# Mutational analysis of a minibinder against a Shewanella DUF676 protein

The target is a DUF676 domain-containing protein from Shewanella.

Target sequence: MKLALLLSIFLLSAASTHSFADECVVLLHGLGRSAASMEKLEDRLKDHGYVVANIDYPSRKMSIESLAKIAVVEGLETCTKATARQINFVTHSLGGILVRQYYTIPYKYQVSSETLSFFNSRHIDEEMVIPF

Starting binder sequence: MSKKLKVESMSFTAKDGQQIKLFDLESDADQDRFIELIDKMPNIRLSEITEETIEIFNEEEEEEQ

Predicted structure:
Amino acid sequence: MKLALLLSIFLLSAASTHSFADECVVLLHGLGRSAASMEKLEDRLKDHGYVVANIDYPSRKMSIESLAKIAVVEGLETCTKATARQINFVTHSLGGILVRQYYTIPYKYQVSSETLSFFNSRHIDEEMVIPF
Amino acid sequence: MSKKLKVESMSFTAKDGQQIKLFDLESDADQDRFIELIDKMPNIRLSEITEETIEIFNEEEEEEQ
Repeated sequence: MKLALLLSIFLLSAASTHSFADECVVLLHGLGRSAASMEKLEDRLKDHGYVVANIDYPSRKMSIESLAKIAVVEGLETCTKATARQINFVTHSLGGILVRQYYTIPYKYQVSSETLSFFNSRHIDEEMVIPF
Repeated sequence: MSKKLKVESMSFTAKDGQQIKLFDLESDADQDRFIELIDKMPNIRLSEITEETIEIFNEEEEEEQ
């Protein structure tokens, strides 16, 4: 009887908490930032029950193609280990560019030539816009 | 005076079958507004947020100010 009561209480507690563990969230910070800039969002998402991967990547040191492979893949590895079926990227600035680069997603609006010039002068060429 | 959440979102299935959603935030203020959205709608998963969801959130915030 007492063991059955404890199991019932455990099941009710699990049912009353909203577990969003089927969904993973990958956070990607912006240029010149770090994972710290997204810690508030990370904490709130975790409080809601998400699996969260807050990625810290060296935004000033590598090409967009290389950064995408490092940052996006690290986030995907975390989500895969958690067996999540839905992966949500929540990104700021450069972070969104990395996701779009990794998945070969056309920009909804064309990135300005000034923005592309900044990243091209560092690490992007035309061939990196169309990855395998 | 408007404190609207500015976020671009899209959903797609990756080549390996993974379900992917992207929320592209423009500013630090949008990060705070995004937190307010998820706190106000705690029973809605991120995958269930649509452009309509964001529009309703933004309209409610305008009326309460």

All structures and outcomes described here are computational predictions, judged at the binding interface rather than measured.

## The second strand and the loop after the first helix

The first design applies F23Y/D24Q/L25G/R45W to the starting binder. On its second strand, F23 and L25 rest on target V90 and D24 forms a salt bridge with target R100, while R45, in a loop, lies against target F20 and E23. This variant is predicted to bind worse and is set aside. The pose shifts, G25 keeps backbone pairing but loses target V90, Q24 hydrogen-bonds to target R100, and W45 gives up target F20. Lost nonpolar contact is a plausible cause, although no mutation is isolated.

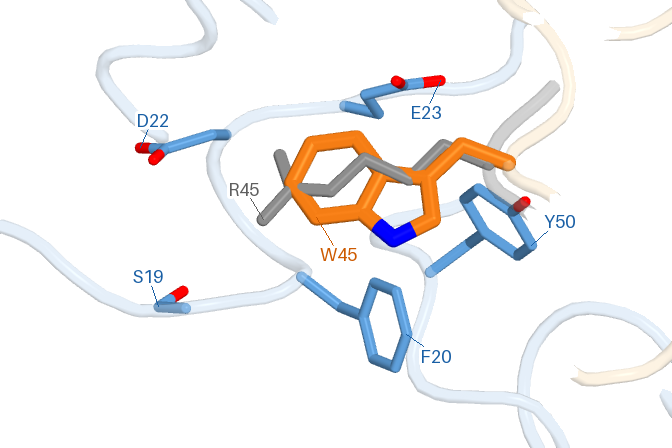
Close-up of R45W near target F20 and E23, with the old side chain gray, the new one orange and target residues blue. Only one of the repeated predictions is pictured each time, with dashes for its possible hydrogen bonds; only those that persist from model to model count as bonds in the text.

K21D/L46Q alters a strand residue whose backbone pairs with target I87 and F89, and a loop leucine nestled among target V25, Y50 and N88. With these mutations, the binder is expected to hold the target far more loosely, and they are dropped. D21 still pairs, but Q46 finds no lasting contact, the pose moves, and binder S47 loses its hydrogen bonds to target E23. A polar amide probably suits this largely nonpolar site poorly.

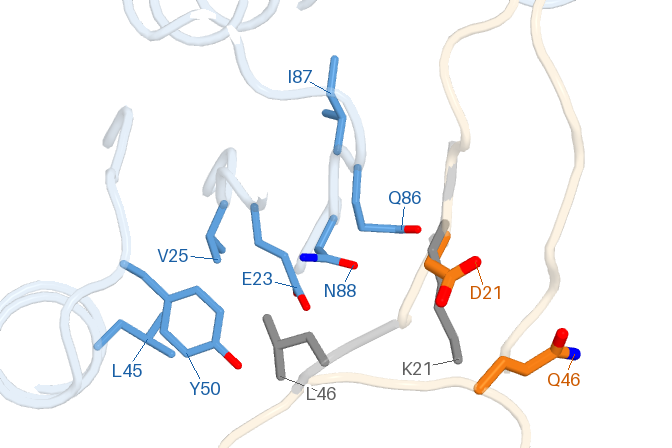
Close-up of K21D/L46Q with target V25, Y50, I87 and N88.

I20V/L22K/R45W/L46V changes the same loop along with I20, which touches target I87, F89 and Y103, and L22, which touches target F89, T91, V99 and R100. Following these mutations, the modelled complex is far less stable, so the starting design stays. No reliable binding arrangement emerges, leaving no contacts to interpret. Placing lysine against a mostly hydrophobic patch is one possible cause among several.

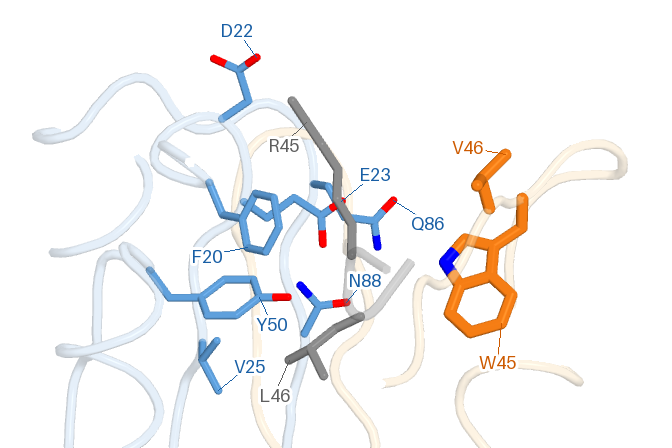
Close-up of R45W/L46V, laid onto the earlier design's pose, with target F20, E23, V25 and Y50.

## Side chains across the strands and first helix

K21V/D32A revisits the backbone-paired K21 and replaces D32, a helix residue that forms a salt bridge with target K40. Against the running best, predicted binding is equivalent, and the pair is not kept. V21 pairs just as lysine does, while A32 leaves the interface. Position 21 appears to contribute mainly through its backbone, and the salt bridge seems dispensable.

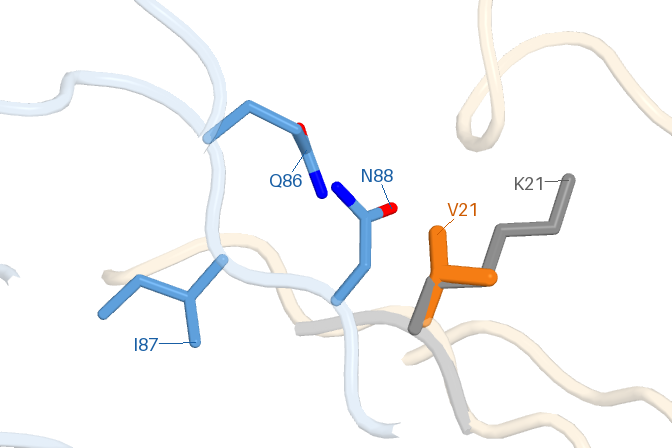
Close-up of K21V beside target Q86, I87 and N88.

E8G/E26M/D39V/E51D changes four acidic residues. E8 forms a salt bridge with target R100, the E26 backbone bonds to target H92, D39 engages target R44 and H48, and E51 has no regular partner. The predictions suggest no real change in affinity, and the starting design remains. G8 and M26 lose their contacts, and V39 only grazes its former partners. Those polar interactions may be worth little because water competes for them.

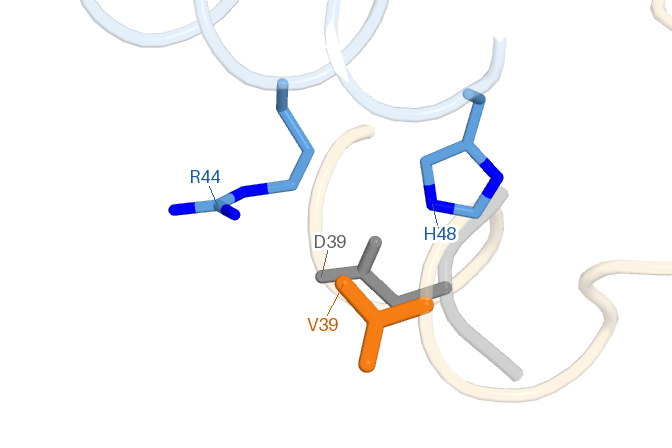
Close-up of D39V with target R44 and H48.

F23I/Q31L replaces the phenylalanine over target V90 and a helix glutamine touching target M38. The variant is predicted to bind about the same and is not retained. I23 preserves the backbone pairing and the contact with target V90, so an aromatic ring seems unnecessary. L31 also reaches target L41, but binder L22 and L25 lose some packing, perhaps offsetting that gain.

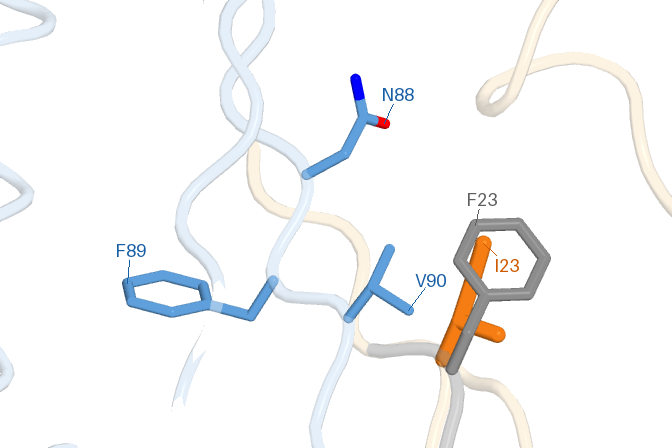
Close-up of F23I with target N88, F89 and V90.

## The loops and neighboring positions

In S9I/Q19P/R45K/E51P, S9 and E51 start outside the interface, Q19 contacts target Q86 and pairs with target I87, and R45 lies against target F20 and E23. With these mutations, the binder is predicted to bind more tightly, and this design becomes the running best. K45 keeps both neighbors and adds target S19, hydrogen-bonding to its backbone. P19 retains the pairing with target I87, binder Q18 gains a bond to the target R85 backbone, and I9 and P51 stay clear of the target. Lysine may fit well beside the acidic target E23, and the prolines may stiffen the binder, but the credit belongs to the set.

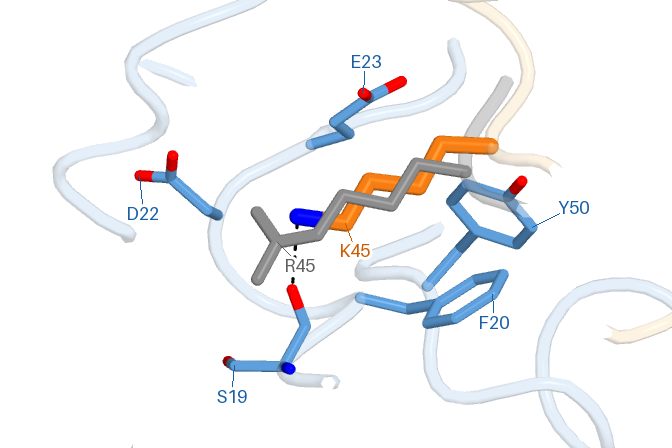
Close-up of R45K with target S19, F20 and E23.

E26L/K45Y replaces that lysine and E26, which now only brushes target H92. Following this pair, the computed complex is far less stable, and both mutations are discarded. The pose shifts, and neither new residue holds a contact. Since methionine was tolerated at 26, and tryptophan at 45 also appeared in weaker designs, suspicion falls on an aromatic ring replacing the flexible, positive side chain.

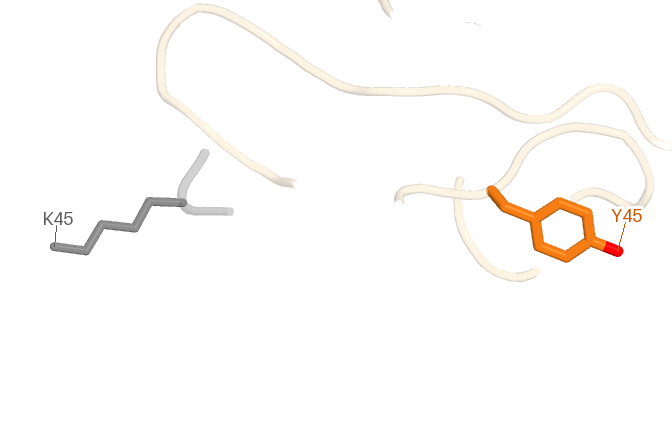
Close-up of K45Y, with the previous binder laid onto this design's pose.

I38V/N43R shortens a helix residue lying against target R44, L45 and H48, and changes a loop residue that skims target F20. Predicted binding is equivalent to that of the running best, which stays. V38 loses target R44 but keeps the other neighbors, which apparently suffices, and R43 remains marginal.

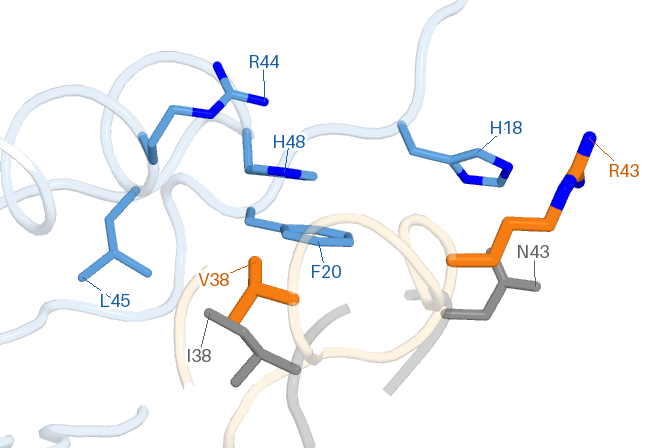
Close-up of I38V/N43R with target F20, R44, L45 and H48.

D24A/E61I removes the strand aspartate that forms a salt bridge with target R100 and changes a second-helix residue with no lasting target contact. The predictions flag a gain in affinity, and this design becomes the running best. A24 only grazes target T91, and I61 stays outside the interface. Nearby, however, the backbones of binder L25 and E26 gain hydrogen bonds to target S93 and H92, respectively. A small, neutral side chain may let the strand settle closer, although an indirect effect of E61I cannot be excluded.

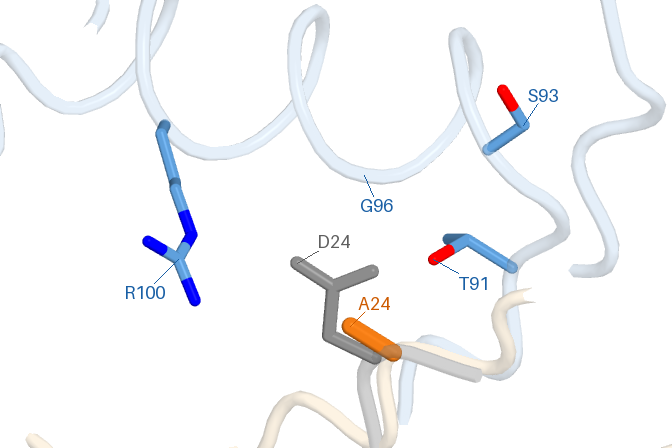
Close-up of D24A with target T91, S93, G96 and R100.

## The strands and adjoining contacts

Q18I/K21G/L25D/L46F alters Q18, which contacts target R85 and I87, the backbone-paired K21, L25 over target V90, and L46 among target V25, Y50 and N88. This variant is predicted to bind far worse and is rejected. I18 loses the bond to target R85, G21 still pairs, D25 loses target V90 and S93, and F46 trades target V25 for target L45 and V90. A charge at the nonpolar position 25, a strand loosened by glycine and an oversized ring at 46 could each contribute.

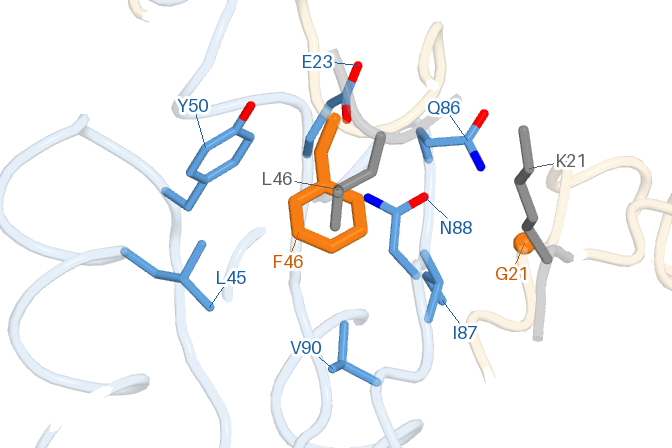
Close-up of L46F/K21G with target L45, Y50, I87, N88 and V90.

In M10V/F12Y/L25A/S47V, M10 and F12 both touch target I105, F12 also touches target Y103, L25 covers target V90, and S47 hydrogen-bonds to target E23. With these mutations, the binder is expected to bind more loosely, so none is kept. V10 moves to target Q110, and Y12 adds a bond to the target Y103 backbone. V47 loses the side-chain bond to target E23, and A25 no longer reaches target V90. The latter loss recurs with glycine and aspartate, suggesting that position 25 needs nonpolar bulk.

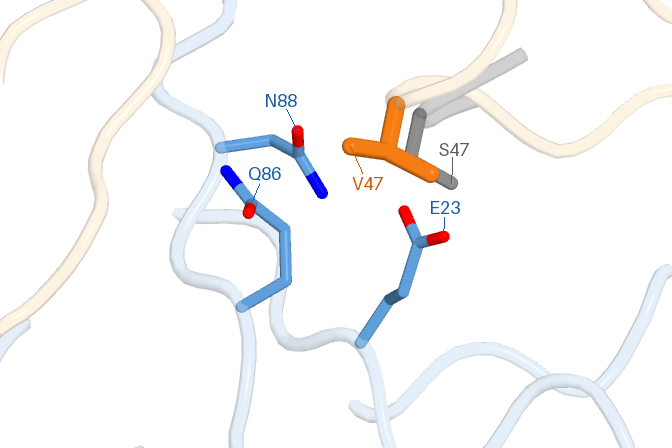
Close-up of S47V with target E23, Q86 and N88.

V7I/M10S/T13V/L25F changes two residues outside the interface, along with M10 on target I105 and L25 on target V90. Following these mutations, the modelled complex is about equally stable, and the running best is unchanged. F25 keeps target V90 and extends to target M38, T91 and H92, consistent with a preference for a large hydrophobic residue. S10 loses its contact, which may be unimportant or may cancel a gain from F25.

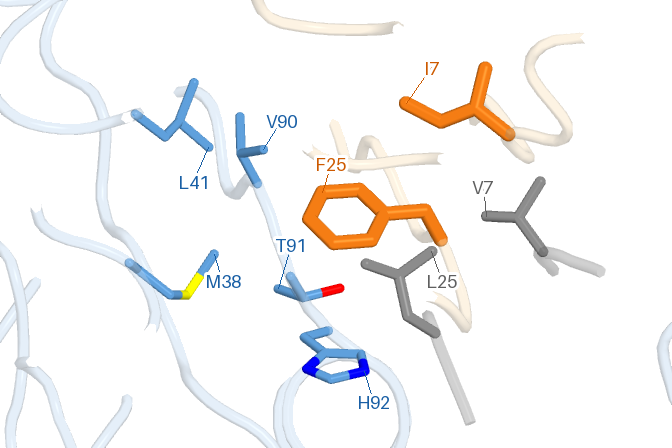
Close-up of L25F/V7I with target M38, L41, V90, T91 and H92.

M10I/I20V again varies the residue on target I105 and trims I20, which lies against target I87, F89 and Y103. Predicted binding matches the running best, and the pair is left out. I10 keeps its contact, while V20 loses only target I87. This tolerance suggests that I20V was not the main problem in the earlier design containing L22K.

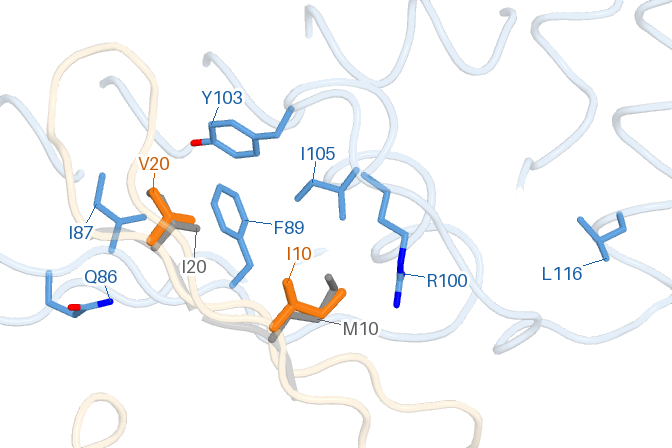
Close-up of I20V/M10I with target I87, F89, Y103 and I105.

Q18I/N43D replaces the glutamine bonded to the target R85 backbone and the asparagine that skims target F20. The predictions point to little effect on affinity, and neither mutation is carried forward. I18 loses that bond but still touches target I87, and binder P19 gains contacts with target R85 and Q86, possibly compensating. D43 stays marginal. Q18I alone is thus unlikely to explain the large predicted loss seen when it accompanied K21G/L25D/L46F.

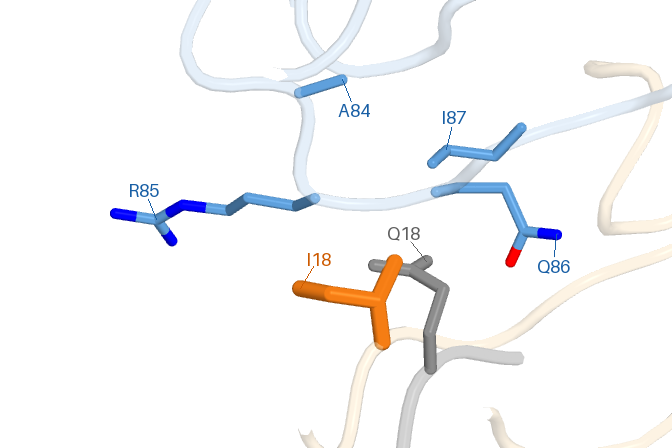
Close-up of Q18I with target R85, Q86 and I87.

E8D/M10I changes the first strand's contacts with target R100 and I105. The variant is predicted to bind about the same and does not replace the running best. D8 maintains the salt bridge, whereas I10 leaves target I105 and only brushes target R100. Position 10 again appears to carry little of the interface.

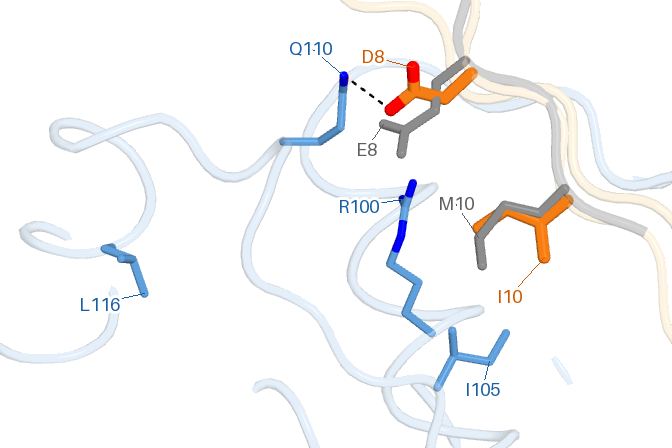
Close-up of E8D/M10I with target R100, I105 and Q110.

## The helix face near target R44 and H48

E8D/I38V shortens both the partner of target R100 and the helix residue against target R44, L45 and H48. With these mutations, the binder is expected to bind as before, and the running best stands. D8 now hardly reaches target R100, and V38 again loses target R44. Both contacts seem expendable.

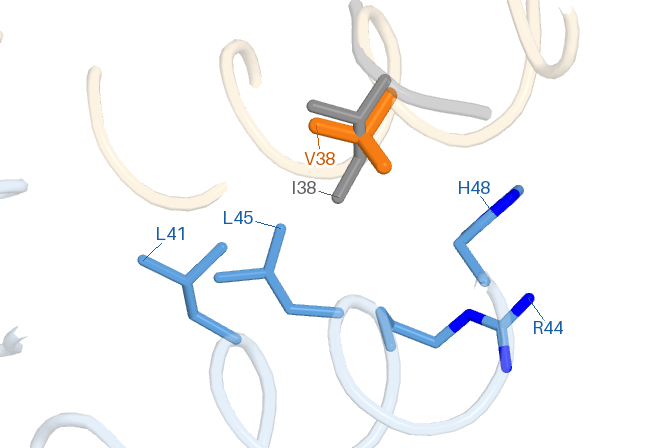
Close-up of I38V with target L41, R44, L45 and H48.

A14T/D39G alters A14, in faint contact with target Y103, and D39, which forms a salt bridge with target R44 and a hydrogen bond with target H48. Following this pair, the computed complex is about equally stable, and the mutations are not kept. T14 remains peripheral and G39 loses both interactions, supporting the inference from D39V that they add little.

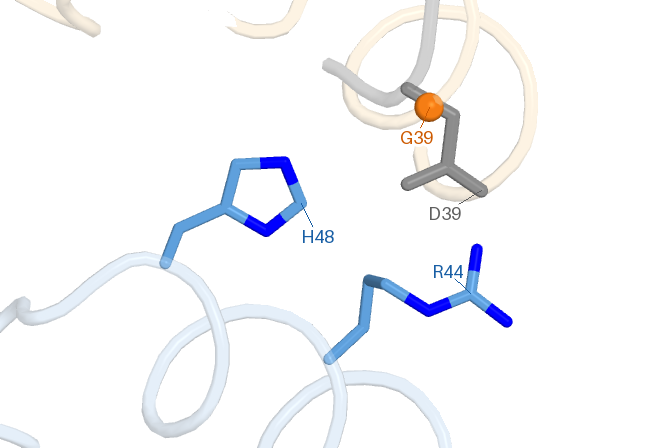
Close-up of D39G with target R44 and H48.

## What the target wants from a binder

The best design overall carries S9I/Q19P/D24A/R45K/E51P/E61I. It is predicted to bind better than the starting design, and its interface is modelled with confidence.

Final binder sequence: MSKKLKVEIMSFTAKDGQPIKLFALESDADQDRFIELIDKMPNIKLSEITPETIEIFNEEIEEEQ

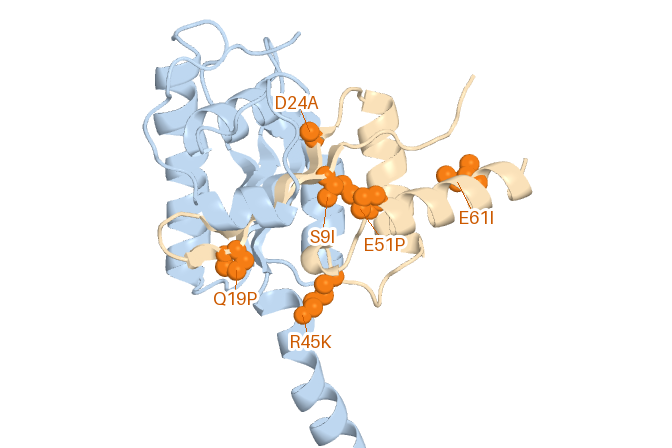
The whole final complex, with the target pale blue, the binder pale orange and side chains that differ from the start shown as orange spheres.

The predictions favor a binder strand, spanning positions 19 to 25, whose backbone pairs with the target from I87 to S93. Its nonpolar side chains at 20, 22, 23 and 25 cover target F89, V90, V99 and Y103. Valine is tolerated at 20, isoleucine at 23 and phenylalanine at 25, and alanine at 24 belongs to an improved design. Binder F12 adds contact with target Y103 and I105, while F34, I35 and I38 lay a hydrophobic helix face over target L41 and L45, although F34 and I35 are never varied. In the following loop, the predictions favor lysine at 45, leucine at 46 and, more tentatively, serine at 47.

The substitutions to avoid, all inferred from combined mutations, are aromatic residues at 45, glutamine, valine or phenylalanine at 46, small or acidic residues at 25, lysine at 22, and glycine or aspartate at 21. The salt bridges from binder positions 8, 24, 32 and 39 appear dispensable, so the predictions favor preserving strand pairing and close nonpolar fit ahead of charge pairs.